Nanobody variants against the RelE/StbE replicon stabilization toxin

The target is the bacterial RelE/StbE replicon stabilization toxin: MTYSLKFHPDALEEWGNLPEPVKNYFKNKLEQRLENPHTPKSRLSGGYNLYKIKRMRPAFRLTYHVNDTELIVTALSVGKRDGEVYKEMLKRLNNN

The starting nanobody, numbered sequentially along its chain, is: DVQLVESGGGLVQPGGSLRLSCAASGFTFGEYELSWFRQAPGKEREFIGAINLVIDYIYYADSEKGRFTISRDNSKNTLYLQMNSLRPEDTAVYYCAAEGNNFDPNKPSTIYWGQGTLVTVSS

Backbone model:
């Protein structure tokens, strides 16, 4: 079953500023996650259905939430700095 | 704002093929998911498939059996539905829809609908 993909508005802006190779990497990974978004090794702690996708060269991270009721994967943050990406994810999950 | 115009519907014999078009305008690249739906007489509207324009990803309803193919024109905002091996039960009004990729967990997204194009499959 394929999940729909949505972006938090701030994450969509961050996506638009990514270099094309980084966008292509995350496009390919997101396609895989939309078919199976619950990837245990990528799960973030705390029981919130939160996950990450990592790119190593150069280091980028994308975080997302999974809503199993509506079948939606929501990209919450994407960027270079691991700590900042996770801080922004938590702020946007709570819709501050 | 977002406008959607379907075309290419008509009468076709069983086993035939038809290509529908959806001309989309009034949106910024990468902000929308575009979809095909259909509604047969007396039935609920049925999802066929979609393309997510942020990541350029095409997917289909689980019930879709591979007779229909979604594509788009790279130089234009035109979505296509190629329908092959058509059957009388494919007779329906076919709709193009657009839904924003922005998600607000406190508000449902707005779906924009075209007026539809009729496909009739009969001898």

Every structure and binding outcome here comes from computation, not measurement.

Trial 1. Consider G to S at binder position 100 with F to Y at position 103, both in CDR3. The pair helps predicted binding and is carried forward. S100 keeps the backbone hydrogen bond to target K6. Y103, like the phenylalanine, rests against target K6 and T74 and pairs its backbone with target F7. These unchanged contacts do not explain the gain.

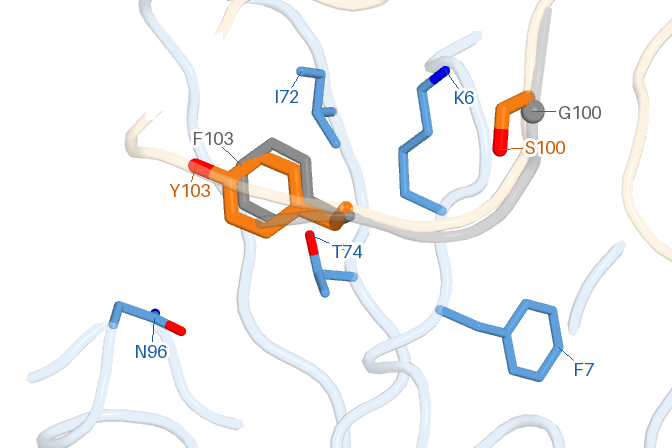
F to Y at 103 and G to S at 100 near target K6, F7, I72 and T74, with old side chains gray, new ones orange and target residues blue. Dashes in these pictures mark polar contacts in a single prediction; the description keeps to bonds found in a majority of the models.

Trial 2. As modelled, I to A at position 55 with N to M at position 102 is a large loss for binding. No reliable complex emerges. N102 only grazes the target, whereas I55 nestles among target L5, W15, K27 and L30. Alanine probably leaves that largely hydrophobic site underfilled, though neither mutation is tested alone.

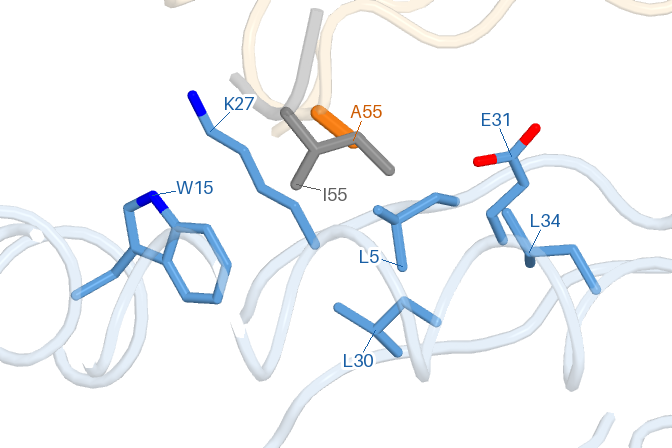
I to A at 55, with target L5, W15, K27 and L30.

Trial 3. The predicted affinity conferred by N to V at position 52 and E to W at position 99 falls far below that of the running best. The binder cannot be placed with confidence. N52 makes only marginal contact with target L5, but E99 forms a salt bridge with target K6, which a bulky, neutral tryptophan cannot replace.

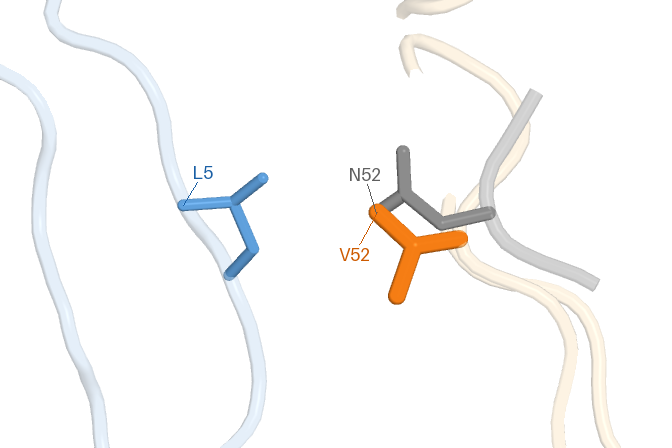
N to V at 52, with target L5.

Trial 4. Should the binder carry Y to R at position 57 and Y to E at position 103, its affinity is expected to fall. R57 retains packing against target E31 and L34, turns the hydrogen bond with E35 into a salt bridge and bonds to the Y3 backbone. Binder D56 also pairs with target K27. E103 keeps its backbone bond but loses the packing against target K6 and T74, which may outweigh the added polar contacts.

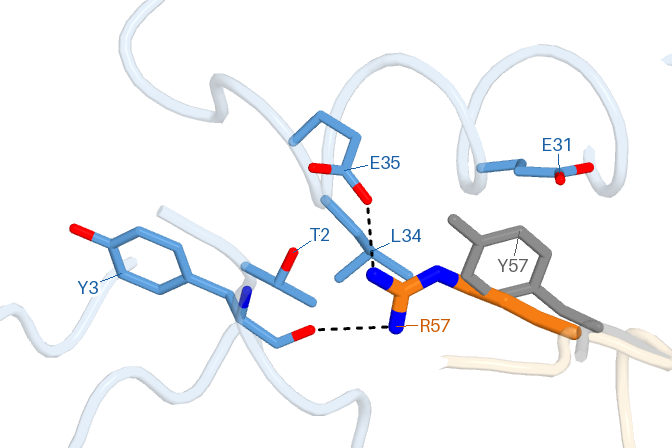
Y to R at 57, with target Y3, E31, L34 and E35.

Trial 5. Take G to R at position 30 with D to E at position 56. Predicted binding hardly changes, and the running best stays. G30 brushes target L12, while R30 finds no lasting partner. Either acid at 56 only skims target K27 and E31, so both positions appear peripheral.

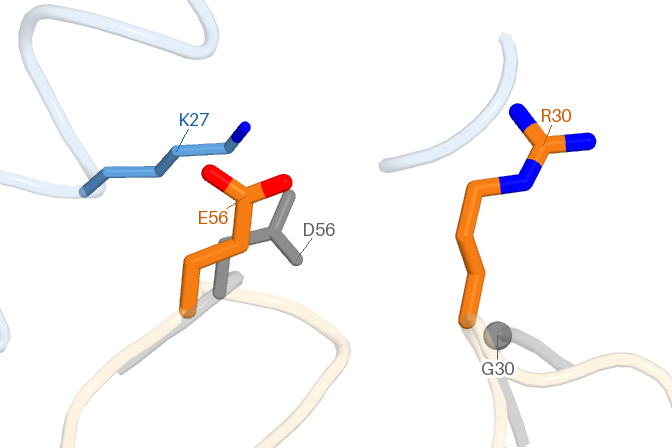
D to E at 56 and G to R at 30, with target K27.

Trial 6. By prediction, N to M at position 52 with S to E at position 100 is a heavy loss for binding. No dependable bound arrangement is found. N52 scarcely meets target L5, and S100 binds target K6 through its backbone. Longer side chains may crowd either site, but the contacts do not settle this.

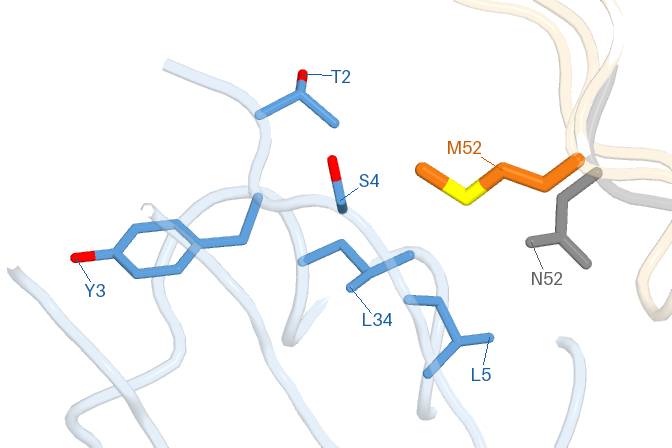
N to M at 52, with target T2 through L5 and L34.

Trial 7. The computed affinity conferred by N to V at position 101 far exceeds that of the running best, and the mutation is kept. The backbone hydrogen bond with target F7 persists, and binder E31 now leans on target L12. Valine favors an extended backbone, so it plausibly steadies this pairing while offering a compact, nonpolar surface to target F7 and L12.

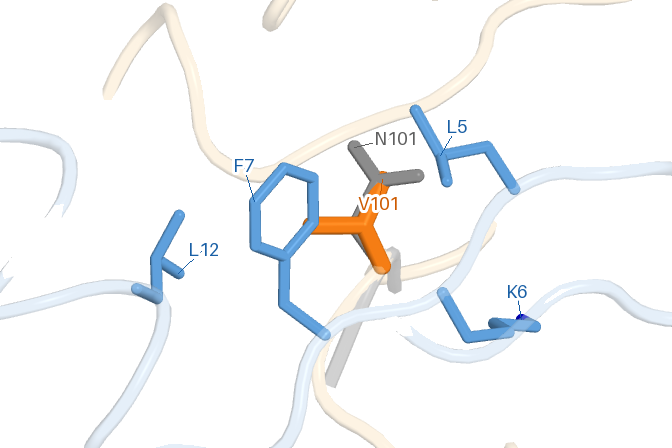
N to V at 101, with target L5, K6, F7 and L12.

Trial 8. Should the binder carry V to W at position 101, its predicted affinity will drop sharply. The variant has no trustworthy docked structure. The backbone bond to target F7 holds this position close to the target, probably leaving too little room for an indole ring.

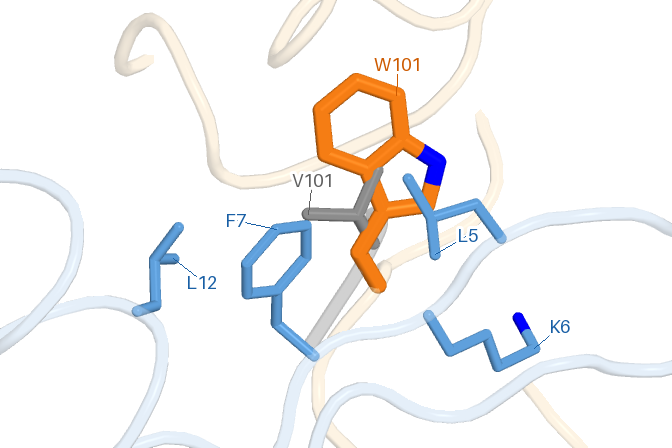
V to W at 101, with target L5, K6, F7 and L12.

Trial 9. Consider E to D at position 99 with S to Y at position 109. The pair improves predicted binding and joins the running best. D99 preserves the salt bridge with target K6. Where serine hardly reaches K6, Y109 lies against target S4, K6 and I72 and hydrogen bonds to S4 and the E70 backbone. Binder P108 gains contacts with target K6 and E70, and binder Y103 with target I72. This network suggests a role for the new tyrosine, although the shorter acid may contribute.

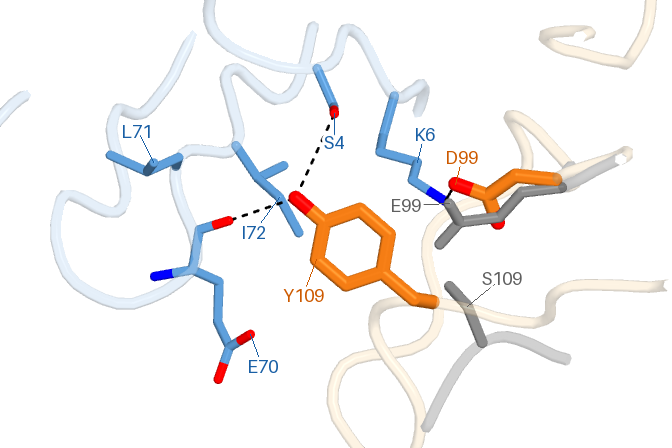
S to Y at 109 and E to D at 99, with target S4, K6, E70 and I72 and the old binder overlaid on the new pose.

Trial 10. As modelled, S to A at position 100 is a loss for binding. The backbone bond to target K6 survives, and binder V101 and N102 gain packing. However, binder Y103 leaves target T74, and binder P108 releases target K6 and E70. The serine hydroxyl may therefore help shape the loop.

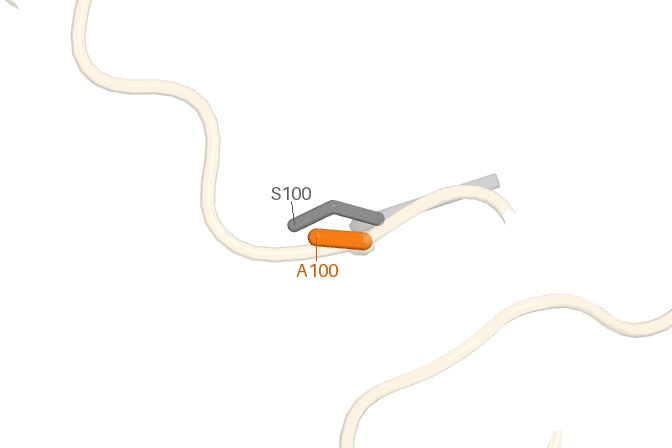
S to A at 100, with no target residue near enough to draw.

Trial 11. The predicted affinity conferred by Y to L at position 59 trails that of the running best. Both side chains sit against target T2, so the contacts offer no clear cause. A broad ring may cover this spot better.

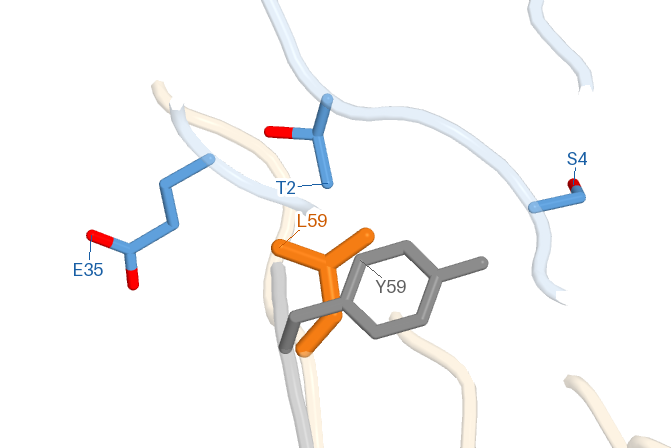
Y to L at 59, with target T2, S4 and E35.

Trial 12. Should the binder carry P to S at position 108, its affinity is expected to decline. Proline touches target E70 and makes a backbone hydrogen bond to K6, whereas serine holds neither. Binder Y109 also loses its grip on target S4 and K6, suggesting that the rigid proline positions its neighbor.

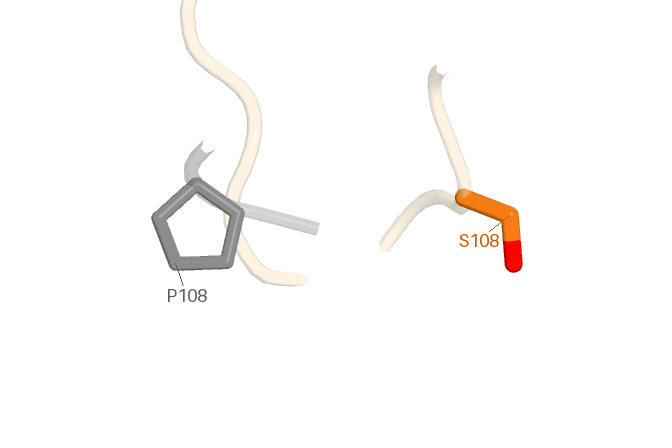
P to S at 108, with the old binder overlaid on the new pose and no target residue near enough to draw.

Trial 13. Take N to I at position 52 with N to F at position 102. Together they hurt predicted binding. Glancing contacts become real packing, I52 against target L5 and F102 against target P9 and L12, but binder Y57 loses target L34. The added hydrophobic bulk may disturb the existing fit.

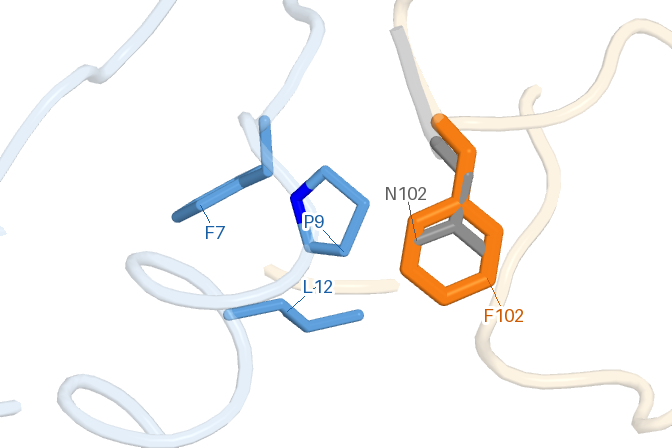
N to F at 102, with target F7, P9 and L12.

Trial 14. By prediction, Y to R at position 57 with Y to D at position 103 is a major loss for binding. R57 adds hydrogen bonds and a salt bridge with target E35, but D103 gives up target I72 and T74. Binder N102 and D104 gain packing while P108 disengages and Y109 loses its bond to target S4. As in trial 4, an acid seems a poor substitute for the ring, though arginine accompanies it both times.

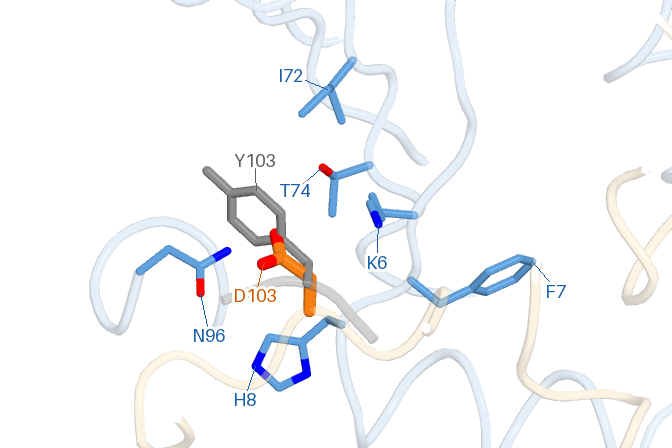
Y to D at 103, with target K6, F7, I72 and T74.

Trial 15. The computed affinity conferred by D to E at position 99 and Y to P at position 109 is below that of the running best. E99 maintains the salt bridge with target K6, but P109 makes no stable contact and binder P108 detaches. Losing the tyrosine's packing and hydrogen bonds is the likelier cause.

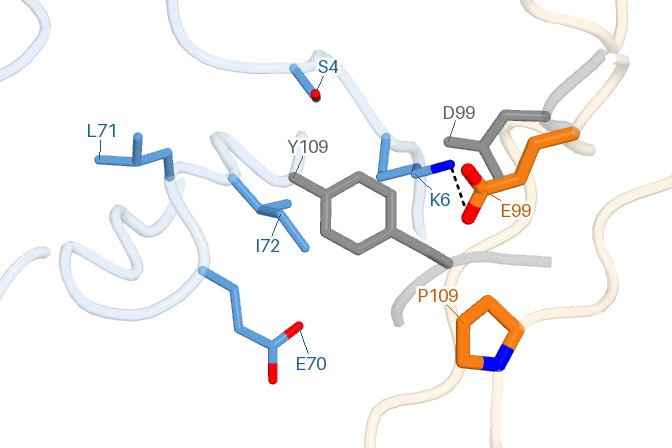
Y to P at 109 and D to E at 99, with target S4, K6, E70 and I72.

Trial 16. Should the binder carry V to W at position 54 and Y to Q at position 59, its predicted affinity will fall steeply. W54 reaches target L12 as well as F7 and W15, and Q59 still meets target T2. Binder D56 gains a backbone bond to target K27, yet binder I55 loses K27 and L30, and binder Y57 its bond to E35. The large indole may displace the rest of CDR2.

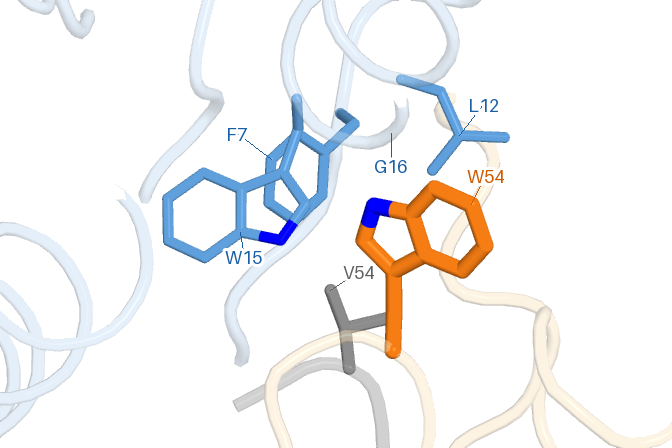
V to W at 54, with target F7, L12 and W15.

Trial 17. Consider I to Q at position 55 with Y to T at position 59. The pair badly hurts predicted binding, leaving no credible complex. Glutamine brings a polar amide to the site lined by target L5, W15 and L30, while threonine removes the ring that covers target T2. Either could contribute.

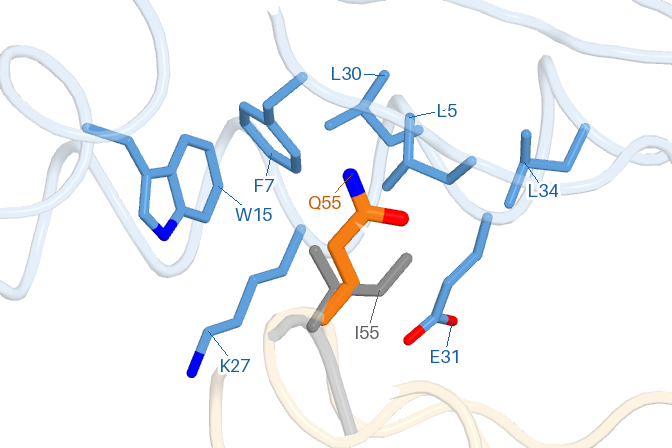
I to Q at 55, overlaid on the earlier design's pose, with target L5, W15, K27 and L30.

Trial 18. As modelled, E to R at binder position 31 with S to Q at position 100 is a large loss for binding. R31 still contacts target L12, and Q100 keeps the backbone bond to target K6. As with alanine at 100, binder V101 and N102 gain packing while P108 lets go, and here Y109 also loses its bond to target S4. Replacing serine again appears to reshape CDR3, though the charge reversal may matter too.

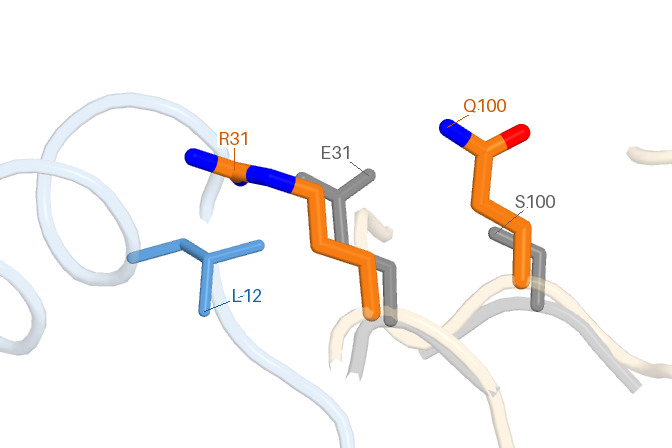
E to R at 31 and S to Q at 100, with target L12.

Trial 19. The predicted affinity conferred by D to E at position 99 and Y to N at position 109 trails that of the running best. The salt bridge remains, but N109 only grazes target K6. Binder Y103 loses target I72, and binder P108 loses K6 and E70. A small amide apparently cannot span the surface that tyrosine covers.

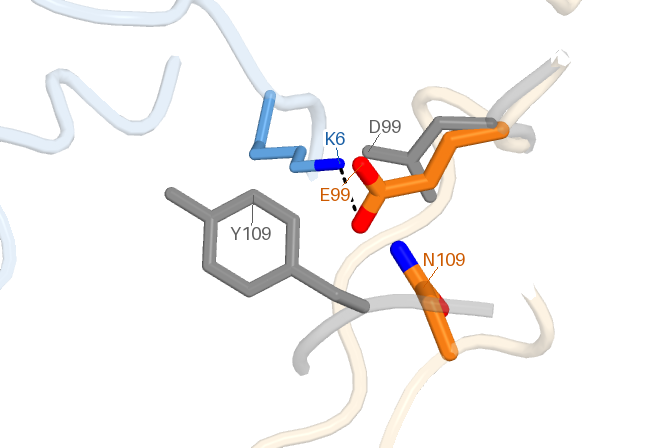
Y to N at 109 and D to E at 99, with target K6 and the old binder overlaid on the new pose.

The best design overall comes from trial 9 and is predicted to bind far better than the start. It carries the new residues D99, S100, V101, Y103 and Y109: DVQLVESGGGLVQPGGSLRLSCAASGFTFGEYELSWFRQAPGKEREFIGAINLVIDYIYYADSEKGRFTISRDNSKNTLYLQMNSLRPEDTAVYYCAADSVNYDPNKPYTIYWGQGTLVTVSS

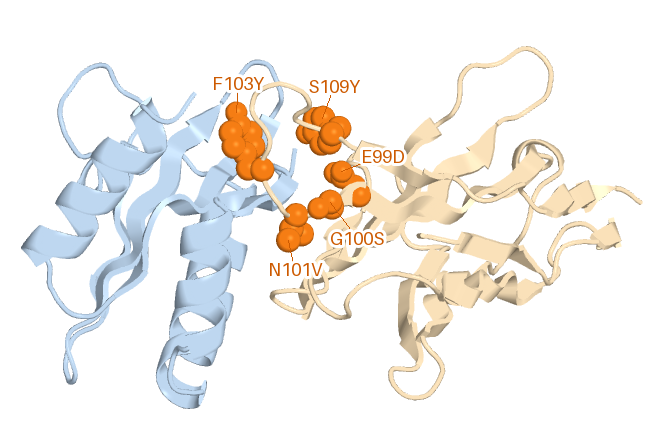
The final complex, with the target pale blue, the binder pale orange and side chains that differ from the start as orange spheres.

The predictions favor a CDR3 that pairs its backbone with target F7 and surrounds target K6. That means an acid at 99, serine at 100 and, most clearly, a compact valine at 101. They also favor tyrosines at 103 and 109 to cover target S4, K6, I72 and T74, supported by proline at 108. In CDR2, the preferred residues are V54 and I55 against the hydrophobic patch around target W15, Y57 against target E31, L34 and E35, and Y59 against target T2.

Single mutations argue against alanine at 100, tryptophan at 101, serine at 108 and leucine at 59. Paired mutations argue, less directly, against hydrophobic replacements at 52, bulk at 54, small or polar residues at 55, acids at 103 and loss of the aromatic ring at 109. Extra contacts in one place tend not to improve predicted binding when established packing is lost elsewhere.